# A nanobody against a LigB-like protein

The target is a LigB-like protein from Leptospira interrogans.

Target sequence: MPAALVSISVSPTNSTVAKGLQENFKATGIFTDNSNSDITDQVTWDSSNTDILSISNASDSHGLASTLNQGNVKVTASIGGIQGSTDFKVTQALEHHHHHH

Starting nanobody sequence: QVQLQESGGGLVQAGGSLRLSCTASGRTSRLKVMGWFRQAPGKDREFVAAISPRLGVTDNAGSVKGRFTISRDNAKNTVYLQMNSLKPEDTAVYYCAAAEGPLSDEEEDYDYWGQGTQVTVSS

The predicted pose of the binder on its target:
Amino acid sequence: MPAALVSISVSPTNSTVAKGLQENFKATGIFTDNSNSDITDQVTWDSSNTDILSISNASDSHGLASTLNQGNVKVTASIGGIQGSTDFKVTQALEHHHHHH
Amino acid sequence: QVQLQESGGGLVQAGGSLRLSCTASGRTSRLKVMGWFRQAPGKDREFVAAISPRLGVTDNAGSVKGRFTISRDNAKNTVYLQMNSLKPEDTAVYYCAAAEGPLSDEEEDYDYWGQGTQVTVSS
């Protein structure tokens, strides 16, 4: 029997990122033969609140997320009823400090 | 760039079984999904089953769940639809389809289509 997908692990896990930034999520598939591989371009990405975090399913940017507003969301990668997810927090935008010009 | 060739259709009595095959050729390296749709006379084309050949993940329409099984032979770029416990309402032209996008039950998401193979289930 060929190896088949059993579960999906999403990374980074339980991250916190300021508003106005990007995060690259990765989906790792775990298979029946205990192997794993990167399946980021094979899954569907979902954000529980797209006003807080958007996430791309475009062919050249699977898993690329943009932090839009403060809040908490769940990021989910799924295919055929198999899911992996992580919580994610967006915090206030980084302030332009006088010494960061 | 991708050609799909179905085979295995035919006439079968109700309660019988049939196995359809679909072989992909051409520029197959970007394909992520292969599946089956069917169209009965006078009806819209409907989803039957799909598989991610790399991942072995499948999806089946509710009407065929438990009776039809989709499987793959990646060395041959081939997927199979094993159809058991066939009913007259399974009579249709069965189309193989393939996509470069993720697993889907929507025909609009499929990029390549075969010519179809007739399945006729007599009562």

All structures and binding effects described here come from computation rather than measurement.

## CDR3 and CDR2 side chains

In the event of L103M in the nanobody (numbered sequentially along its chain), affinity for the target will probably stay about the same. Leu103, in CDR3, rests against the target's Ile79, and methionine does likewise, suggesting that either flexible, nonpolar side chain can serve. Elsewhere, the binder's Val57 loses touch with the target's Gly80, and its Arg72 with the target's Pro2. The starting design remains the reference, the best design so far, on which each mutant is built.

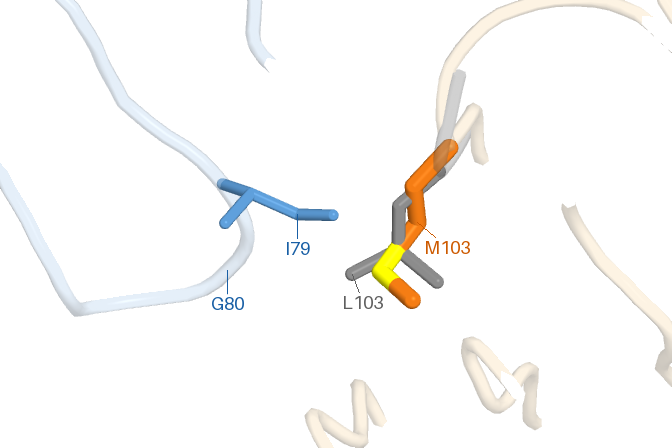
L103M near the target's Ile79 and Gly80, with the old side chain gray, the new one orange and target residues blue. Each close-up shows one of several predicted models, with close polar atoms joined by dashes; only those that persist from model to model count as bonds in the text.

L55Q likely makes the nanobody a far looser binder than the reference. Leu55, in CDR2, nestles among the target's Leu5, Phe31, Gln42 and Ile79, and its backbone hydrogen-bonds to that of Leu5. With glutamine, no reliable binding arrangement emerges. A polar amide would presumably give up water here without finding enough partners in the largely hydrophobic surroundings. Leucine stays.

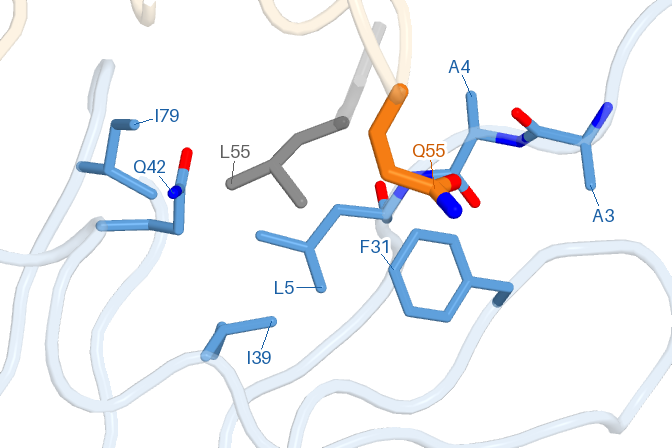
L55Q laid onto the reference pose, near the target's Leu5, Phe31, Gln42 and Ile79.

Mutant R54I is predicted to show greatly diminished target binding. Arg54, also in CDR2, hydrogen-bonds to the target's Ser37, on a strand, and to the backbone of Asp38. The isoleucine mutant cannot be placed on the target with confidence, plausibly because its side chain has neither arginine's reach nor its hydrogen-bond donors. Arginine is retained.

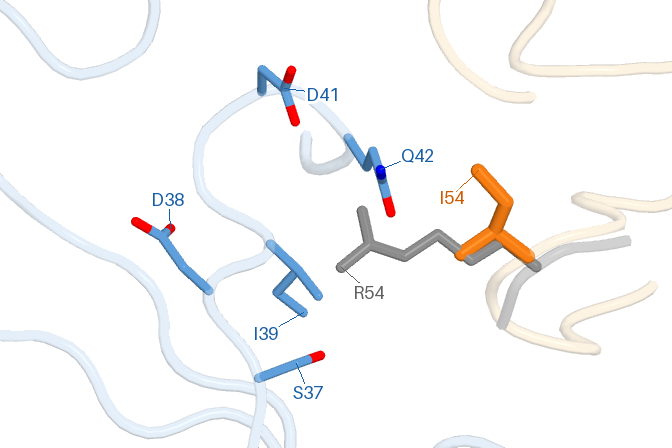
R54I near the target's Ser37, Asp38 and Asp41.

The computed effect of P102V on binding is favorable. Pro102, in CDR3, only grazes the target's Gln42, whereas valine packs against both Gln42 and Val43. Its branched hydrocarbon seems to cover this surface better than a proline ring tied back to the main chain. Although the binder's Val57 loses its contact with the target's Gly80, this mutant becomes the reference.

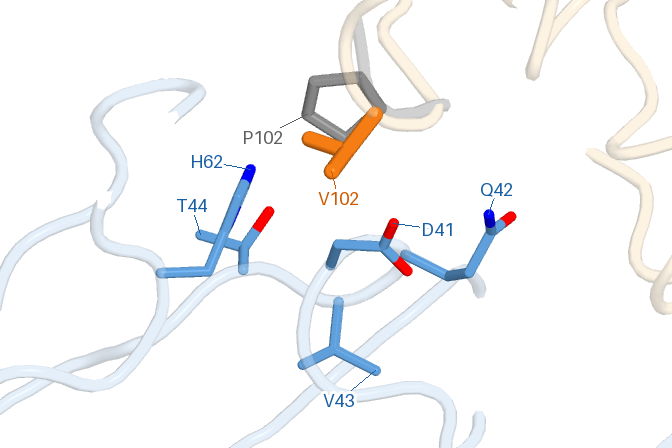
P102V near the target's Gln42, Val43 and Thr44.

When L103I is introduced into the reference, predicted binding is weakened. Both isomers lie against the target's Ile79, so the contacts alone do not explain the difference. Isoleucine branches closer to the backbone than leucine or methionine does, which may make for a less comfortable fit. Leu103 is kept.

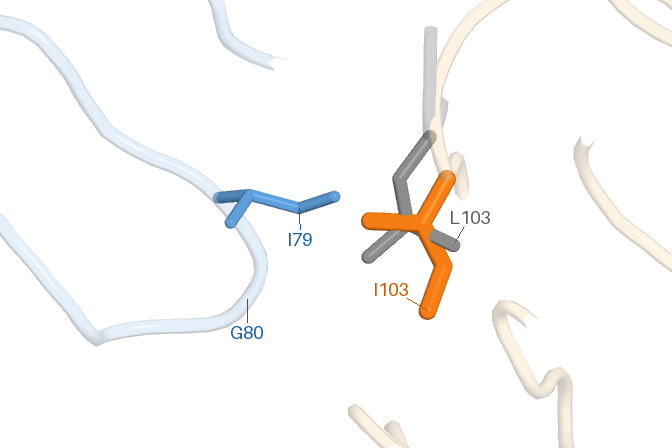
L103I near the target's Ile79 and Gly80.

## Around the target's Asp41 and Gln42

In the event of S52G, affinity for the target will probably fall sharply. The binder's Ser52, in CDR2, merely brushes the target's Gln42 and Ile79, yet the glycine mutant finds no convincing pose. Such light contacts hardly account for the loss. One possibility is that glycine's backbone freedom unsettles the loop carrying Arg54 and Leu55. Serine remains.

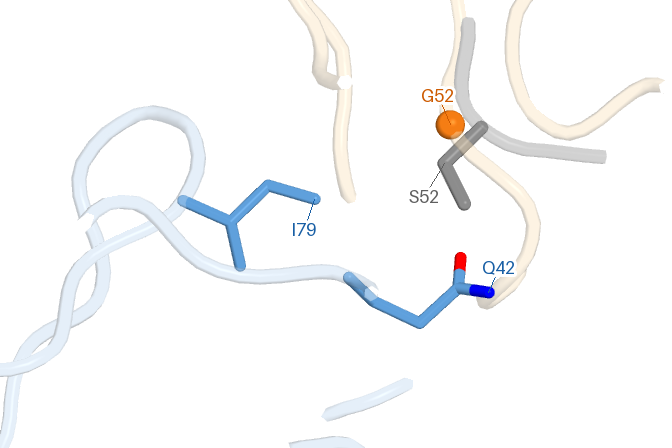
S52G laid onto the reference pose, near the target's Gln42 and Ile79.

V102N likely leaves the nanobody binding much more loosely than the reference. Its Val102 sits against the target's Gln42 and Val43, while asparagine yields no dependable model of the complex. The two side chains are similar in size, which suggests that a flat, polar amide is a poor substitute for branched hydrocarbon here. Valine stays.

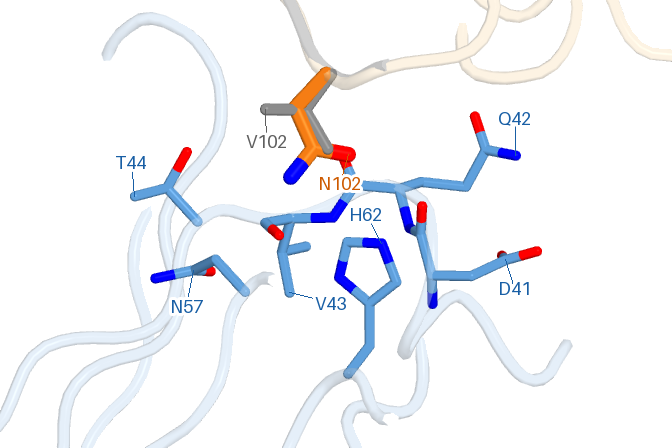
V102N laid onto the reference pose, near the target's Gln42, Val43 and Thr44.

For mutant K32L, modelled target binding is severely diminished. Lys32, in CDR1, meets a helical part of the target, forming a salt bridge with Asp41, hydrogen-bonding to its backbone and leaning on Gln42. With leucine, the pose becomes uncertain. This side chain could offer packing, but it lacks the terminal ammonium group that appears to suit the acidic site. The mutation is dropped.

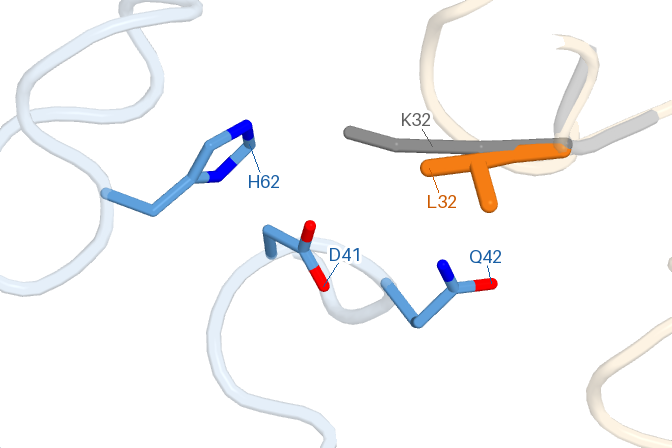
K32L laid onto the reference pose, near the target's Asp41 and Gln42.

## The length of CDR3

The effect of Y110F on binding is predicted to be favorable. The mutation removes the hydroxyl from an aromatic ring in CDR3, and neither Tyr110 nor Phe110 makes lasting contact with the target. The interface therefore offers no explanation, although an indirect effect on how the loop sits is conceivable. Phe110 joins Val102 in the new reference.

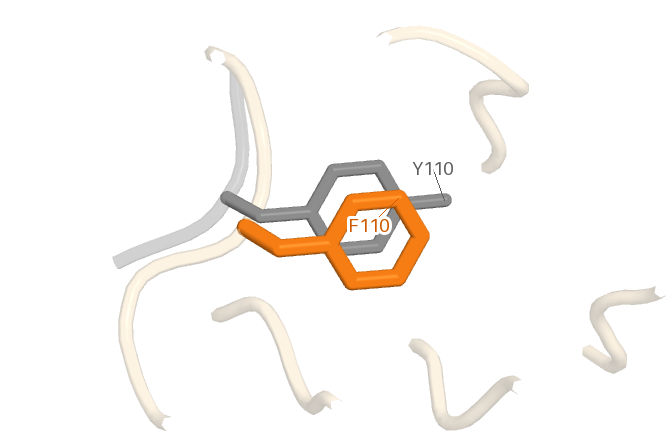
Y110F, with no target residue close enough to be drawn.

When V102P is introduced into this reference, computed binding is greatly weakened. Restoring the original proline replaces valine's packing on the target's Gln42 and Val43 with glancing contacts to Gln42 and Thr44. This agrees with the earlier exchange in the opposite direction and indicates that valine's advantage persists alongside Phe110. Val102 is retained.

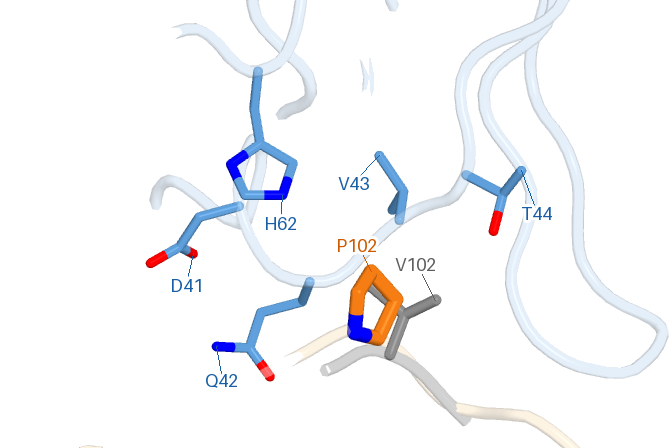
V102P near the target's Gln42, Val43 and Thr44.

## CDR1 and the neighboring CDR2 loop

In the event of K32G, affinity for the target will probably decrease. Glycine keeps none of lysine's interactions with the target's Asp41 and Gln42, and the nanobody shifts. Its Thr28 now hydrogen-bonds to the backbone of the target's Met1, and its Met34 and Pro53 pack against that residue. Meanwhile, Arg54 loses its hydrogen bond to the target's Asp38, Leu55 its backbone bond to Leu5, and Val57 its packing on Leu5. The new contacts may partly compensate, which could be why glycine costs less than leucine. Lys32 stays.

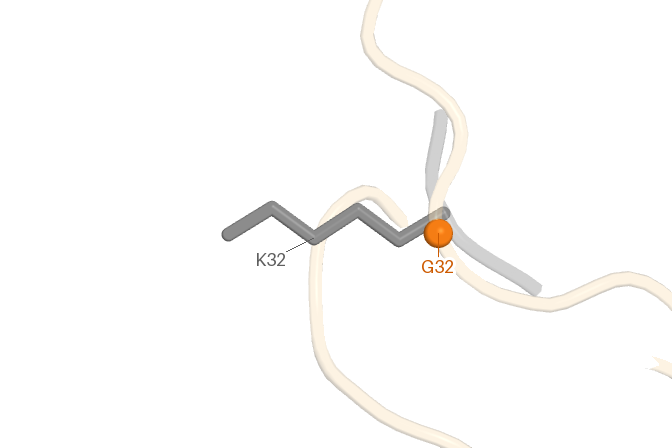
K32G, with the old binder laid onto the new pose and no target residue close enough to be drawn.

P53L likely makes the nanobody a tighter binder than the reference. Neither proline nor leucine at this CDR2 position touches the target steadily, but the adjacent Arg54 gains a salt bridge with the target's Asp41 and packs against Gln42. The binder's Lys32 gives up those same interactions, and Leu55 loses its backbone hydrogen bond to the target's Leu5. Removing proline's constraint may let the loop present arginine more effectively. Leu53 is carried forward with Val102 and Phe110.

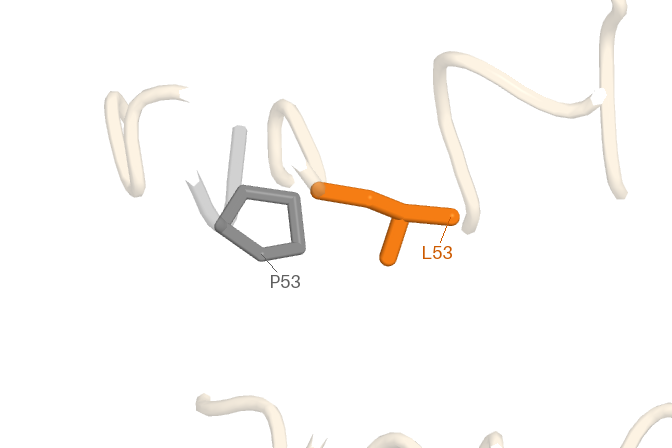
P53L, with no target residue close enough to be drawn.

## The surface from Leu5 to Ile79

Mutant V102P, now made with Leu53 present, has greatly diminished predicted binding. The binder's Val102 covers the target's Gln42, Val43 and Thr44. Proline here packs on Gln42, Val43 and His62, and the binder's Lys32 gains packing on the target's Asp41, so a simple loss of contact does not explain the result. Proline's shape or its restriction of the CDR3 backbone may be responsible. Valine remains.

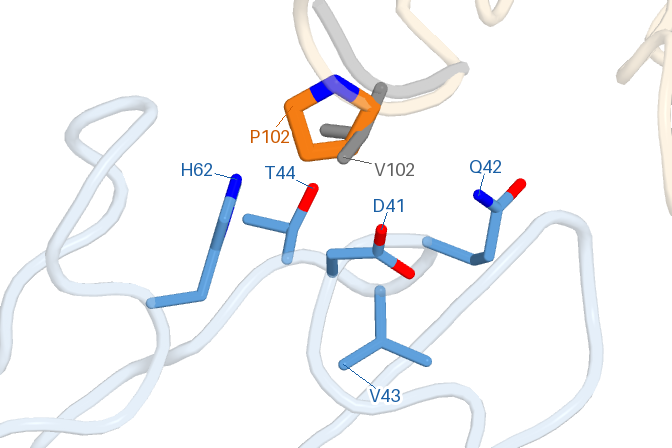
V102P near the target's Gln42, Val43, Thr44 and His62.

The modelled effect of L55Q on the present reference is strongly detrimental. The binder's Leu55 now lies against the target's Phe31, Ile39 and Gln42, and glutamine again produces no trustworthy pose. The leucine's neighbors have changed somewhat, but they remain mostly nonpolar and apparently still favor hydrocarbon over an amide. Leu55 is kept.

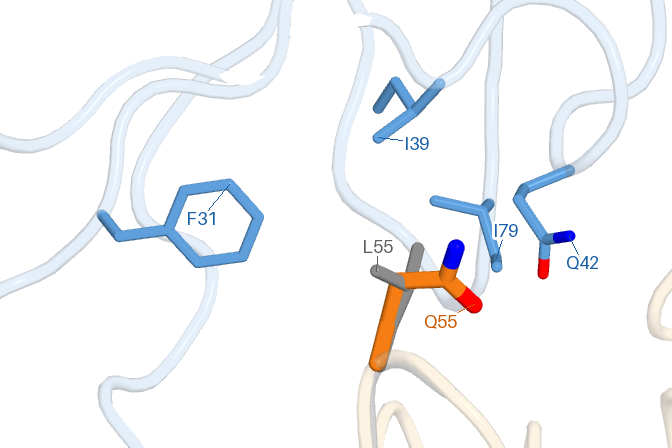
L55Q laid onto the reference pose, near the target's Phe31, Ile39 and Gln42.

When V102A is introduced into the reference, binding is expected to weaken greatly. Alanine only skims the target's Gln42 and Thr44 and misses Val43, all of which valine packs against. The binder's Leu55 regains its backbone bond to the target's Leu5 and its packing on Leu5 and Ile79, while Arg54 comes away from Gln42. Taken with proline and asparagine, this suggests that position 102 needs valine's shape and bulk as well as its nonpolar character. Alanine is not adopted.

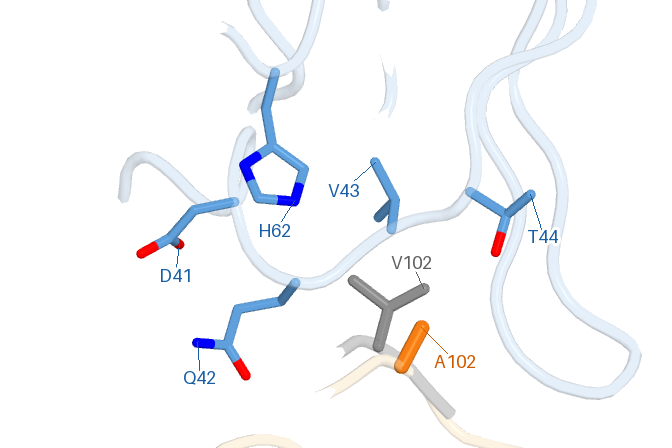
V102A near the target's Gln42, Val43 and Thr44.

In the event of V57G, affinity for the target will probably drop steeply. Val57, in CDR2, packs against the target's Leu5 and Ile79. Glycine makes only faint contact with Ile79 and Gly80, and the nanobody adopts a different pose. The valine thus seems to help fix the binder's orientation through hydrophobic packing, and it stays.

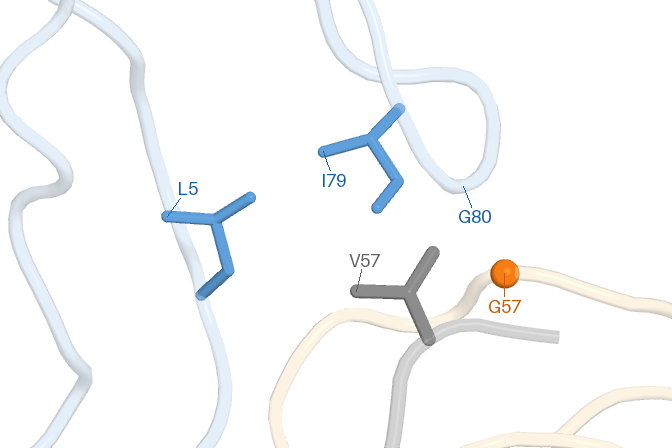
V57G near the target's Leu5, Ile79 and Gly80.

K32R likely makes the nanobody a far looser binder than the reference. The binder's Lys32 hydrogen-bonds to the backbone of the target's Asp41, and arginine keeps that bond while adding a salt bridge with the same residue. However, the binder's Arg54 loses its packing on the target's Gln42, and Val102 its packing on Val43. The larger guanidinium group may disturb the nearby fit, so positive charge alone appears insufficient. Lysine is retained.

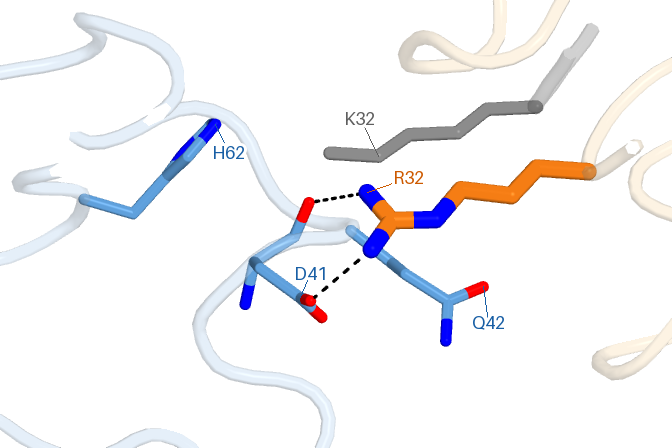
K32R near the target's Asp41 and Gln42.

## The assembled interface

The best design overall combines P53L, P102V and Y110F. It is predicted to bind far better than the starting nanobody, with moderate confidence in the modelled interface.

Final nanobody sequence: QVQLQESGGGLVQAGGSLRLSCTASGRTSRLKVMGWFRQAPGKDREFVAAISLRLGVTDNAGSVKGRFTISRDNAKNTVYLQMNSLKPEDTAVYYCAAAEGVLSDEEEDFDYWGQGTQVTVSS

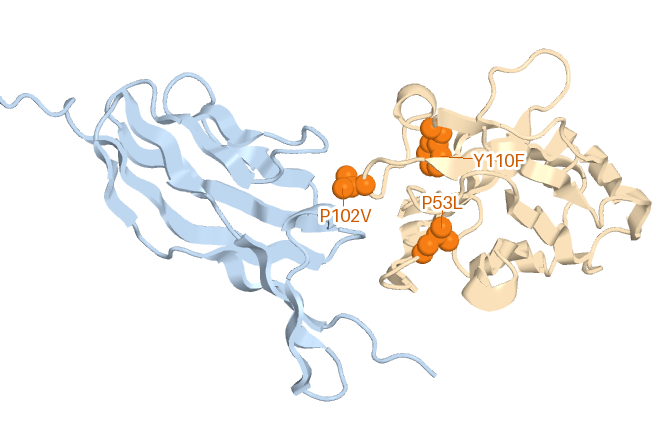
The whole final complex, with the target pale blue, the binder pale orange and the side chains that differ from the start as orange spheres.

The predictions favor a binder that pairs specific polar contacts with well-fitted aliphatic side chains. On the polar side, the binder's Arg54 reaches the target's Ser37, Asp38, Asp41 and Gln42, while its Lys32 bonds to the backbone of Asp41. On the nonpolar side, they favor leucine at 55 against the target's Phe31, Ile39 and Gln42, valine at 57 against Leu5 and Ile79, and valine at 102 across Gln42, Val43 and Thr44. Position 103 accepts leucine or methionine against the target's Ile79. The binder's Ser52, Leu53 and Phe110 are also preferred, probably for indirect reasons.

The predictions argue against amides at binder positions 55 and 102, proline or alanine at 102, isoleucine at 54 or 103, and glycine at 52 or 57. At 32, they favor lysine over leucine, glycine and even arginine, whose added salt bridge comes with a loss of packing elsewhere.